# Reading a Minibinder Interface on a Bacterial Calcium-Binding Protein

The surface covered by the binder was a patch of helices and loops on the target, a bacterial calcium-binding protein. Aspartates and glutamates made it strongly acidic, while methionine and tyrosine side chains offered nonpolar surface among the charges. The binder, an 80-residue minibinder, laid its first helix across this patch, with a strand and a loop also reaching the target.

Target sequence: MGQPREESDREHRIADEVIVDAYDSIERAMSWYYYLEAKLRFPFAASCIVRRQSSPLKVGERIEVVGLASEDECMSEVLVVVTRSETNLAVPLGQLKCDSGDEQTCRAVEDWHYWLARGYAF

Starting binder sequence: MRVYWPWDKVVKTEEELEMYMKIVIYRFRAWARENGIPFERKKVRVEAIPINDGKEFLVIVTQDGIEFRVRLRRSRNFRR

Folding the sequences together gives this model.
């Protein structure tokens, strides 16, 4: 009962708040970008949950997310800027689990993971 | 009403210009939401006008008499 309701709420939120107005892949990417910009409270703690060739993060590694990458860097997927030993780098948000105490932030990260898990592309 | 939004980007191709025009639509959407203004994608128009002797593009997003304006630098080697 609660699990289908939670996924239904997330699906409605994505359809109605994120992608409702987007005509194409660039518009969907920007809809996600600005949704996340409005919902994420930076900085927040996160941990790596999957390896990616484009990123040096190791599974289990804890890092601090300090912002979104620029709009034009997020055309294929959402990238975030993380601080790792005082060095900034851009990594896929899909690589990270939110460890923030802010529920709004973690819900938005989970919304992005849900989008990715459905196999949606921009 | 005219709103000017700063953004420091250099546009190198017509394809990039089209991409940036769409980014500006969604910068306008974010601004509209912060200001309690409904966003209606169907009403939105976007255009890019060369200005400053062709050194820049002025991207103009309009909805309901609101003009959301962003200046972009044009690469000296801009390609169509």
């Amino acid at each position: 009962m609660g699990q289908p309701r939670e996924e239904s709420d997330r699906e409605h939120r994505i359809a109605d708040e994120v992608i409702v107005d987007a005509y194409d892949s660039i518009e969907r990417a920007m809809s996600w970008y600005y949704y996340l910009e409005a919902k994420l409270r930076f900085p927040f703690a996160a941990s790596c949950i999957v390896r990616r060739q484009s990123s040096p993060l190791k599974v289990g590694e804890r890092i601090e997310v300090v912002g979104l990458a620029s709009e034009d860097e997020c055309m294929s997927e959402v990238l975030v800027v993380v601080t790792r030993s005082e060095t900034n780098l851009a990594v896929p948000l899909g690589q990270l689990k939110c460890d923030s105490g802010d529920e709004q932030t973690c819900r938005a990260v989970e919304d992005w993971h849900y989008w990715l898990a459905r196999g949606y592309a921009f | 009403m005219r709103v000017y939004w700063p953004w420091d980007k250099v546009v190198k191709t017509e394809e990039e210009l089209e991409m940036y025009m769409k980014i500006v639509i969604y910068r306008f959407r974010a601004w509209a939401r912060e200001n309690g203004i409904p966003f209606e994608r169907k009403k939105v128009r976007v255009e890019a006008i060369p200005i400053n002797d062709g050194k820049e593009f002025l991207v103009i997003v309009t909805q309901d008499g609101i003009e959301f304006r962003v200046r972009l630098r044009r690469s000296r080697n801009f390609r169509r």

All structures here were computed rather than measured, so every effect on binding should be read as a prediction. Each variant was made from, and compared with, the template, meaning the best design up to that point. Changes always refer to the binder, and target residues are identified as such.

## 1. Y20N, I23R and R29L

For the variant with Y20N, I23R and R29L, predicted binding to the target deteriorated, and the starting design remained the template.

All three positions lay in the first helix. Y20 had rested against target D72 and hydrogen-bonded to it, whereas the shorter asparagine made no lasting contact. R23 still lay against target M30 and E71, but exchanged contact with target M75 for a salt bridge to D72. R29 had hydrogen-bonded to the target backbone at E17 and V18, which a leucine side chain cannot do, and L29 only grazed target V20. The lost hydrogen bonds may have outweighed the gains, although no single change could be blamed.

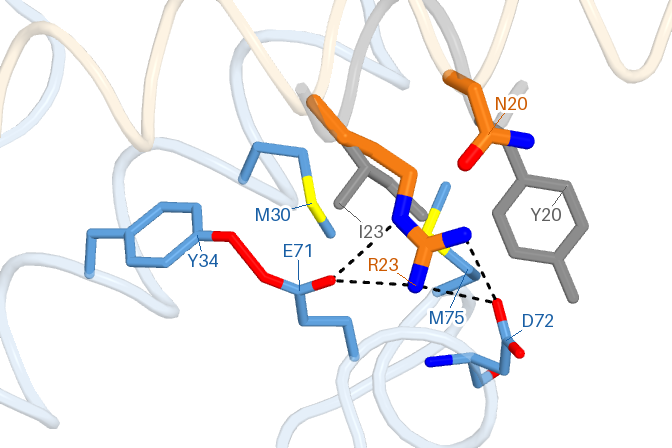
I23R and Y20N near target M30, Y34, E71, D72 and M75, with old side chains in gray, new ones in orange and target residues in blue. Only one of the repeated predictions is pictured each time, with dashes for its possible hydrogen bonds; only those that persist from model to model count as bonds in the text.

## 2. K12E

Against the target, the K12E form was predicted to perform about on a par with the template, and the change was not kept.

Neither lysine nor glutamate at this loop position made a persistent contact with the target. Reversing a charge can matter near an acidic partner, but this one was probably too far from the interface.

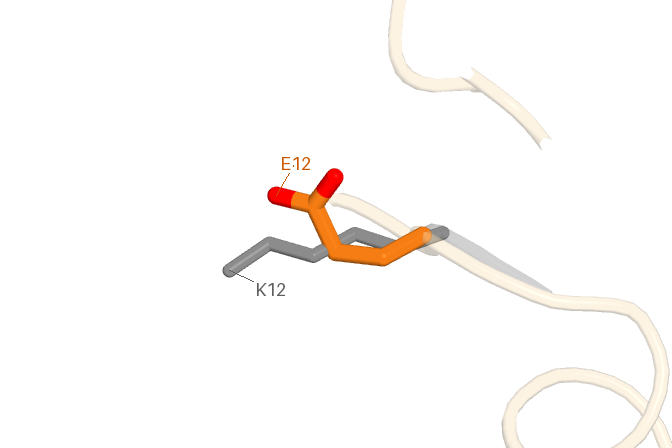
K12E, with no target residue close enough to be drawn.

## 3. V70A

The predicted affinity conferred by V70A exceeded that of the template, so this variant became the new template.

Position 70, in the fifth strand, did not engage the target before or after. Elsewhere, M19 gained contact with target I26 and K22 with target E27, while R27 lost its salt bridge to target E71. A smaller side chain may have let the helix settle differently, but the contacts gave no direct explanation.

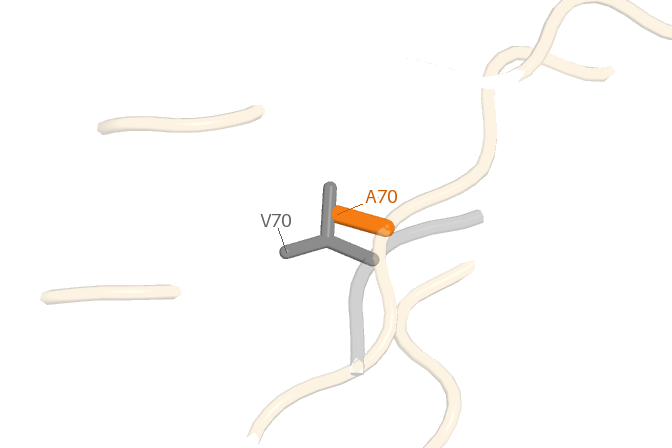
V70A, with no target residue near enough to appear.

## 4. M19N and R29Y

With M19N and R29Y, the computed affinity of the binder fell sharply, and both helix changes were discarded.

M19 had touched target I26 and M75, but asparagine reached only M75. In this template, R29 hydrogen-bonded to the target backbone at V18 and S31, while tyrosine merely brushed target E17. Nearby R33 also lost its hydrogen bond to the backbone of target E17. Reduced nonpolar contact and a looser hold on the target backbone could each have contributed.

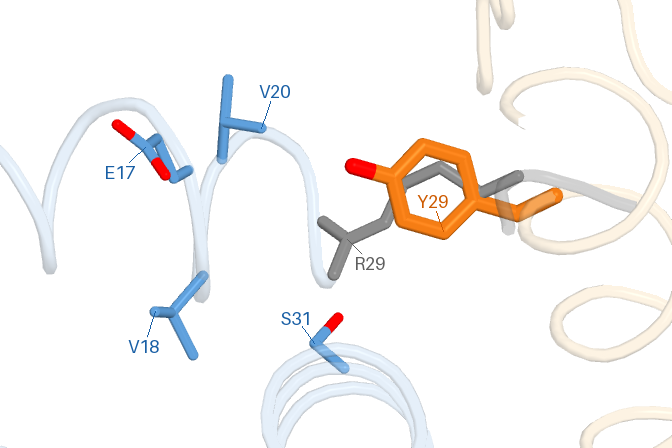
R29Y beside target E17, V18, V20 and S31.

## 5. I25M and K42L

Relative to the template, I25M and K42L made the design a far poorer predicted binder, and neither was carried forward.

I25 in the helix had only skimmed target E27, and K42 in a loop had only skimmed target Y23. The variant could not be placed reliably on the target, so its contacts were unknown. Removing a positive charge near an acidic surface may have hurt, but such light contacts did not explain so large a drop.

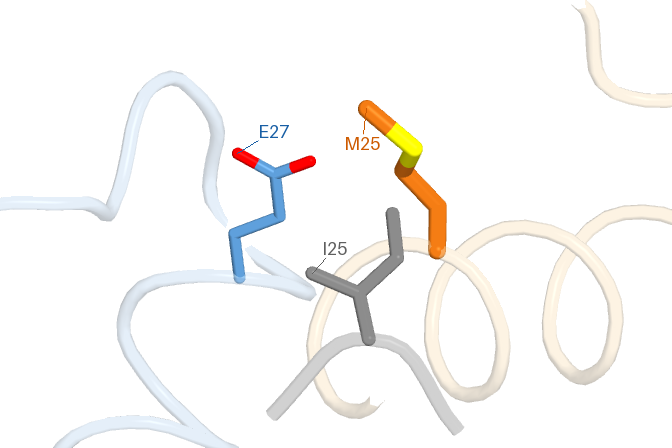
I25M next to target E27.

## 6. R29K and K42L

For the variant with R29K and K42L, modelled binding deteriorated greatly, leaving the template unchanged.

R29 had lain against target S31 and bonded to the target backbone, and K42 had been at the edge of target Y23. No trustworthy arrangement emerged for the new complex. Lysine keeps the charge of arginine but lacks its flat guanidinium group, which donates hydrogen bonds in several directions. That difference may have mattered, although K42L, shared with the previous variant, was also a candidate.

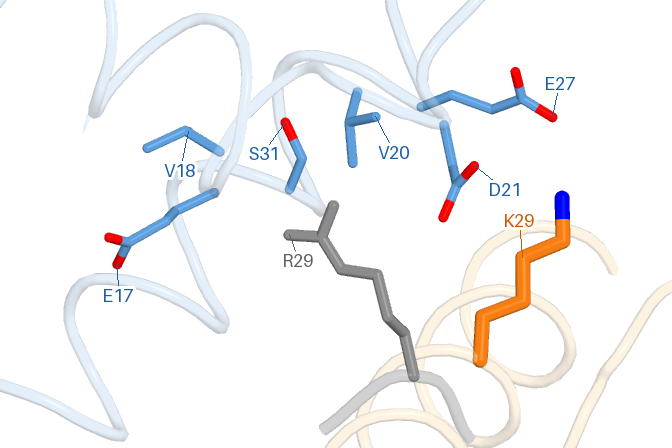
R29K among target E17, V18, V20, D21, E27 and S31.

## 7. I25V and R41M

Against the target, the form with I25V and R41M was predicted to perform far worse than the template, and it was set aside.

From its loop, R41 had lain along target D21 and Y23 and formed a salt bridge with target E27. Uncharged methionine kept only a faint touch on target D21, and V25 made no stable contact. Target E27 also lost its contact with K22 and its hydrogen bond with Y26. Despite gains elsewhere, including a salt bridge from R27 to target E37, the loosening around target E27 was a plausible cause.

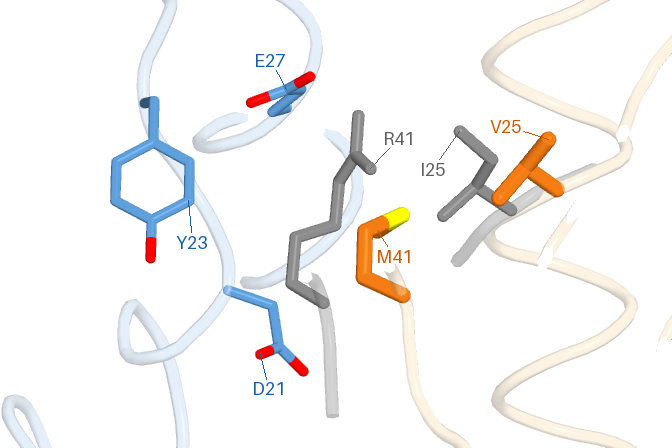
R41M and I25V with target D21, Y23 and E27.

## 8. Y26P and R41L

The computed affinity conferred by Y26P and R41L trailed that of the template by a wide margin, and the pair was dropped.

Y26 had occupied the middle of the interface, against target E27, M30, S31 and Y34, with a hydrogen bond to E27. Proline offers little surface and tends to break a helix, because it lacks a backbone amide hydrogen. Leucine at 41 could not replace the salt bridge to target E27. Either effect might have been responsible, but the variant had no dependable bound model to inspect.

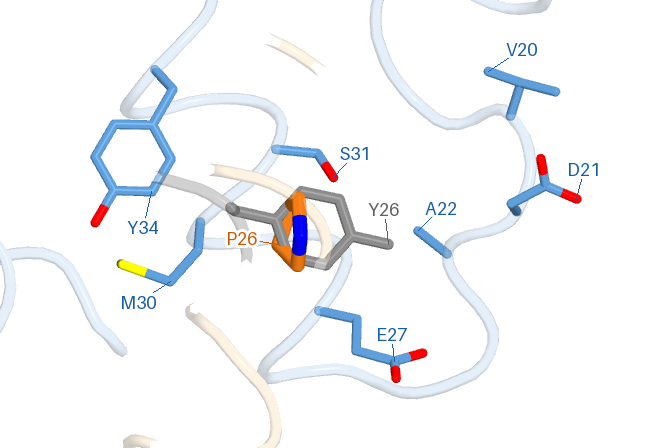
Y26P facing target residues including D21, E27, M30, S31 and Y34.

## 9. E16Q, I23V and Q63H

With E16Q, I23V and Q63H, the predicted affinity of the binder rose, and all three joined V70A in the template.

In the helix, E16 had made no lasting contact, while neutral Q16 lightly touched target D72, perhaps because charge repulsion had eased. The smaller V23 gave up target M75 but stayed against target M30, Y34 and E71. Position 63, in the fourth strand, remained out of contact. Meanwhile W7 settled against target E71 and Y20 against target D72, suggesting a closer fit at this end of the site. The credit belonged to the group, since none of its members was tested alone.

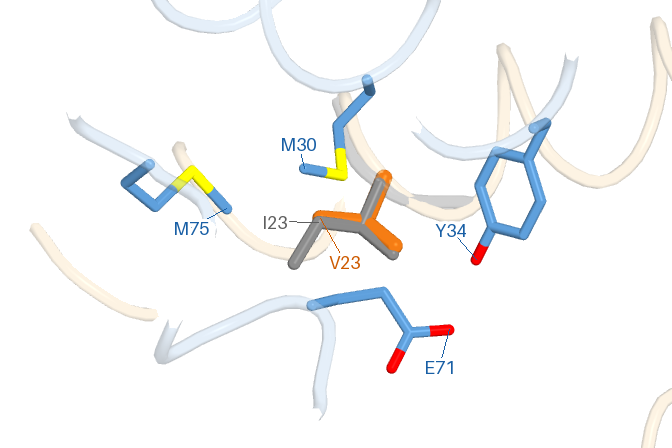
I23V with target M30, Y34, E71 and M75.

## 10. Y20E and R27H

Relative to the template, Y20E and R27H made the design a much poorer binder in the predictions, and both were rejected.

These helix residues had leaned on the target, Y20 on its D72 with a hydrogen bond and R27 on its Y34. The variant's position on the target was uncertain. Glutamate would have set one carboxylate beside another, and histidine is shorter than arginine and mostly neutral, so a poorer charge match was a reasonable inference.

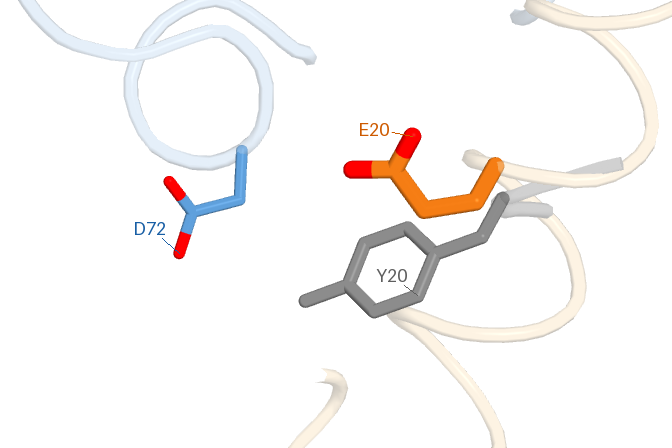
Y20E beside target D72.

## 11. K22F, A30Y and R41K

For the variant with K22F, A30Y and R41K, binding was expected to deteriorate severely, so the template stood.

In the helix, K22 had formed a salt bridge with target D24 while lying along target I26 and E27, and A30 had sat against target Y34. No reliable complex showed what replaced these contacts. Phenylalanine cannot form a salt bridge, tyrosine may have been too bulky for the space alanine filled, and lysine may have imitated loop residue R41 poorly at target D21, Y23 and E27.

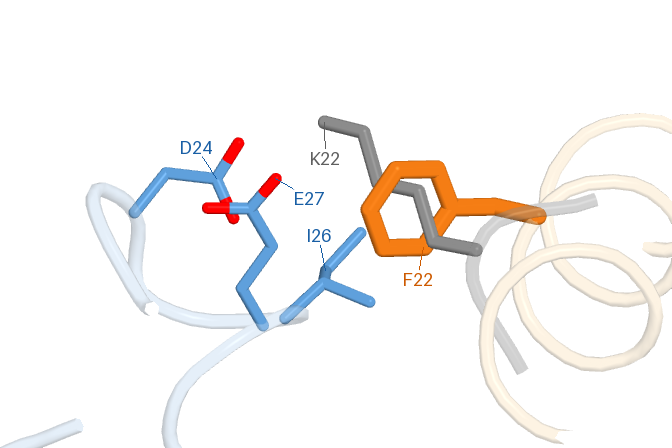
K22F near target D24, I26 and E27.

## 12. R29M and R41V

Against the target, the form with R29M and R41V performed far worse than the template in the modelling, and it was not retained.

R29 had been hydrogen-bonded to the target backbone at V18 and V20, and R41 had been paired with target E27. Both replacements were nonpolar, and the variant found no convincing placement. The simultaneous loss of positive charge and hydrogen-bond donors was a likely reason.

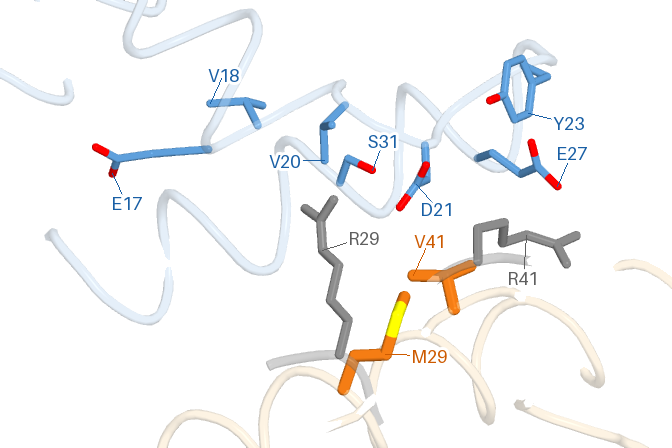
R29M and R41V with target E17, V18, V20, D21, Y23, E27 and S31.

## 13. Y20K

The predicted affinity conferred by Y20K trailed far behind that of the template, which therefore kept its tyrosine.

This variant isolated a single helix position. Y20 had both pressed against target D72 and hydrogen-bonded to it, whereas K20 formed a salt bridge with the same residue. An exposed salt bridge often yields little, because both charges must shed water and the flexible lysine must become ordered. The rigid, hydrogen-bonding tyrosine apparently suited this spot better than a complementary charge did.

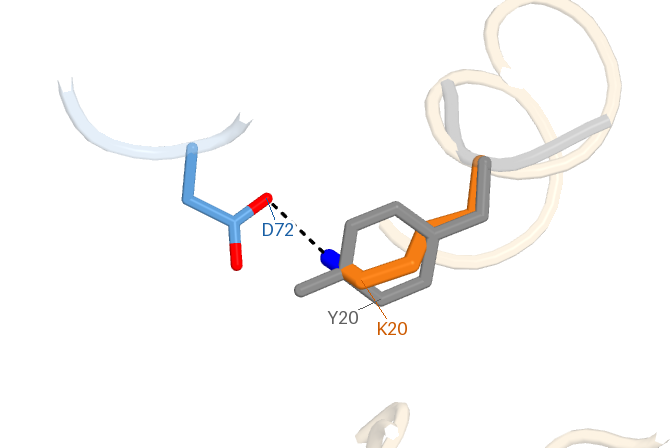
Y20K next to target D72.

## 14. Q16E, Y20F and R41E

With Q16E, Y20F and R41E, the modelled affinity of the binder fell steeply, and none of the changes was kept.

The bound arrangement was too uncertain to read, leaving only the old contacts as a guide. Q16E restored a negative charge near target D72, and Y20F removed the hydroxyl available to bond with that residue. R41E put an acid where arginine had met target D21 and E27. Repulsion probably contributed, so the variant could not show whether the ring alone would suffice at position 20.

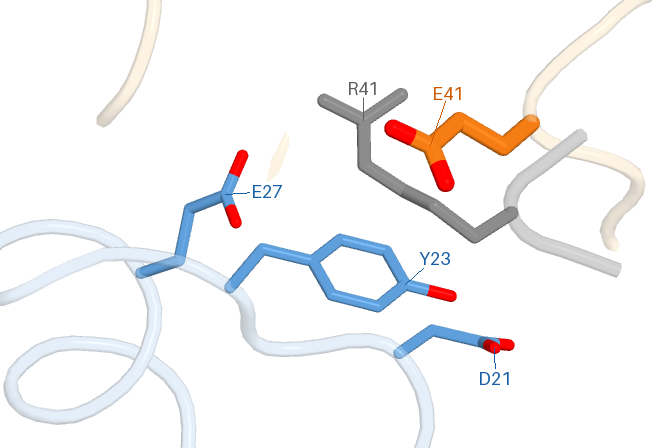
R41E facing target D21, Y23 and E27.

## 15. K9Y and Y20N

Relative to the template, K9Y and Y20N made the design a far weaker predicted binder, and both were left behind.

K9, in the second strand, had formed a salt bridge with target D72, while Y9 hydrogen-bonded to target E71 instead. N20 again failed to maintain the tyrosine's contact with target D72. Farther along, V23 lost contact with target Y34 and Y26 with target S31. New interactions, including a salt bridge from R27 to target E37, apparently did not make up for releasing target D72.

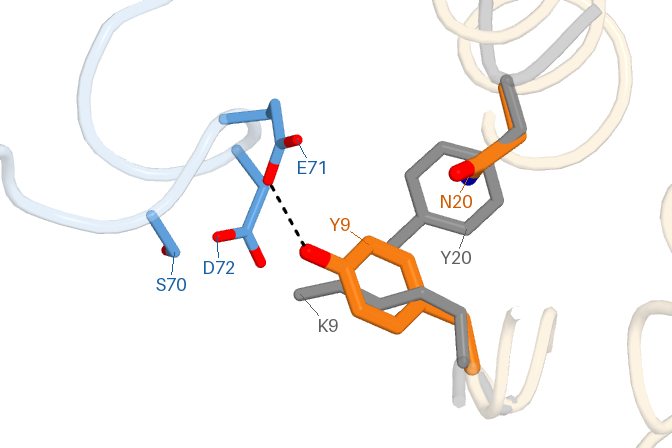
K9Y and Y20N near target S70, E71 and D72.

## 16. R27K, R29K and R33D

For the variant with R27K, R29K and R33D, computed binding deteriorated drastically, and the template stayed as it was.

Along the helix, R27 had rested on target Y34, R29 had bonded to the target backbone at V18 and V20, and R33 had done so at target E17. The new contacts could not be assigned with confidence. The lysines preserved charge but altered reach and hydrogen-bond geometry, while aspartate replaced a donor with an acid near target E17. Any of these might have weakened the interface.

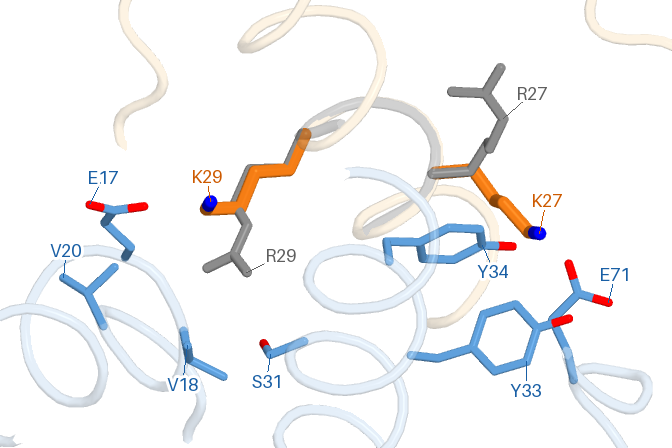
R29K and R27K, with the variant laid onto the earlier design's pose, near target E17, V18, V20, S31, Y33, Y34 and E71.

## 17. P6E and Y26M

Against the target, the form with P6E and Y26M was predicted to perform better than the template, and both changes were adopted.

Loop position 6 made no sustained target contact as either residue. M26 gave up the tyrosine's hydrogen bonds to target E27 and the backbone of target D21, yet still fitted against target E27, M30, S31 and Y34. K22 gained close contact with target D24, and R29 exchanged its packing against target S31 for a hydrogen bond. Filling the space at position 26 therefore seemed more important than hydrogen bonding there, although the gain could not be assigned to either change alone.

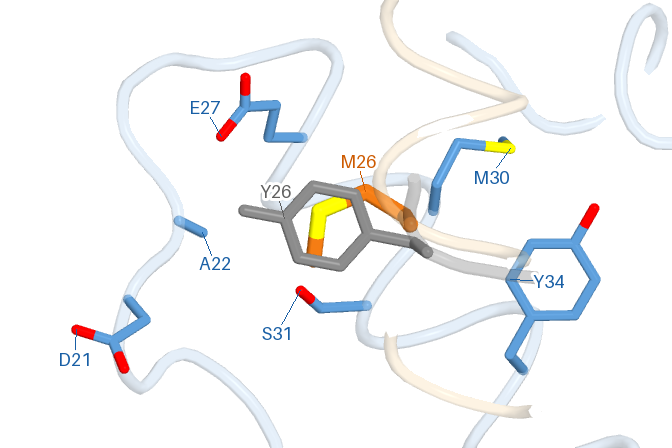
Y26M among target D21, A22, E27, M30, S31 and Y34.

## The resulting design

The best design overall carried P6E, E16Q, I23V, Y26M, Q63H and V70A. It was predicted to bind far better than the starting design, and its interface was modelled with confidence.

Final binder sequence: MRVYWEWDKVVKTEEQLEMYMKVVIMRFRAWARENGIPFERKKVRVEAIPINDGKEFLVIVTHDGIEFRARLRRSRNFRR

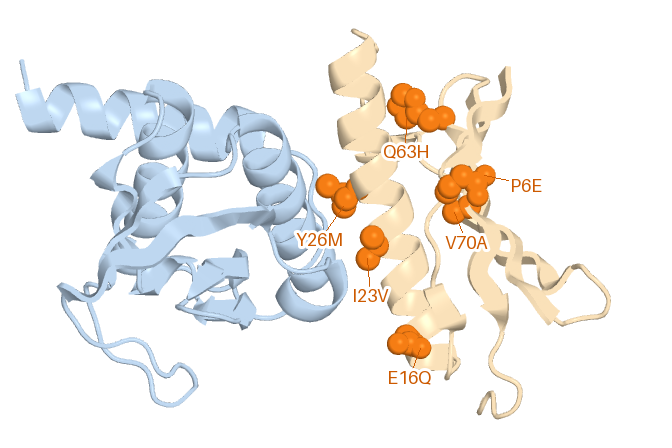
The whole final complex, with the target in pale blue, the binder in pale orange and side chains that differ from the start as orange spheres.

## What this target wanted from a binder

The predictions favored a nonpolar center on the binder's helix, with V23, M26 and a small A30 covering the area around target M30 and Y34, and M19 reaching target I26 and M75. Around that center they favored positive side chains paired with particular acids: K9 with target D72, K22 with target D24, and R41 with target E27. Arginines at 29 and 33 supplied hydrogen bonds to the target backbone, while aromatic W7 and Y20 combined packing with hydrogen bonding at target E71 and D72.

The clearest thing to avoid was trading Y20 for lysine, which greatly lowered predicted affinity despite making a salt bridge. Every variant that replaced R29, R41, I25 or K42 also fared worse, even with lysine standing in for arginine, though these changes always came with others. With the same caution, the predictions argued against acids facing the target's acids, proline within the helix, and a bulky residue at position 30. They favored modest reshaping of the center with the surrounding charged contacts largely intact, and V70A showed that a position outside the interface could also improve predicted binding.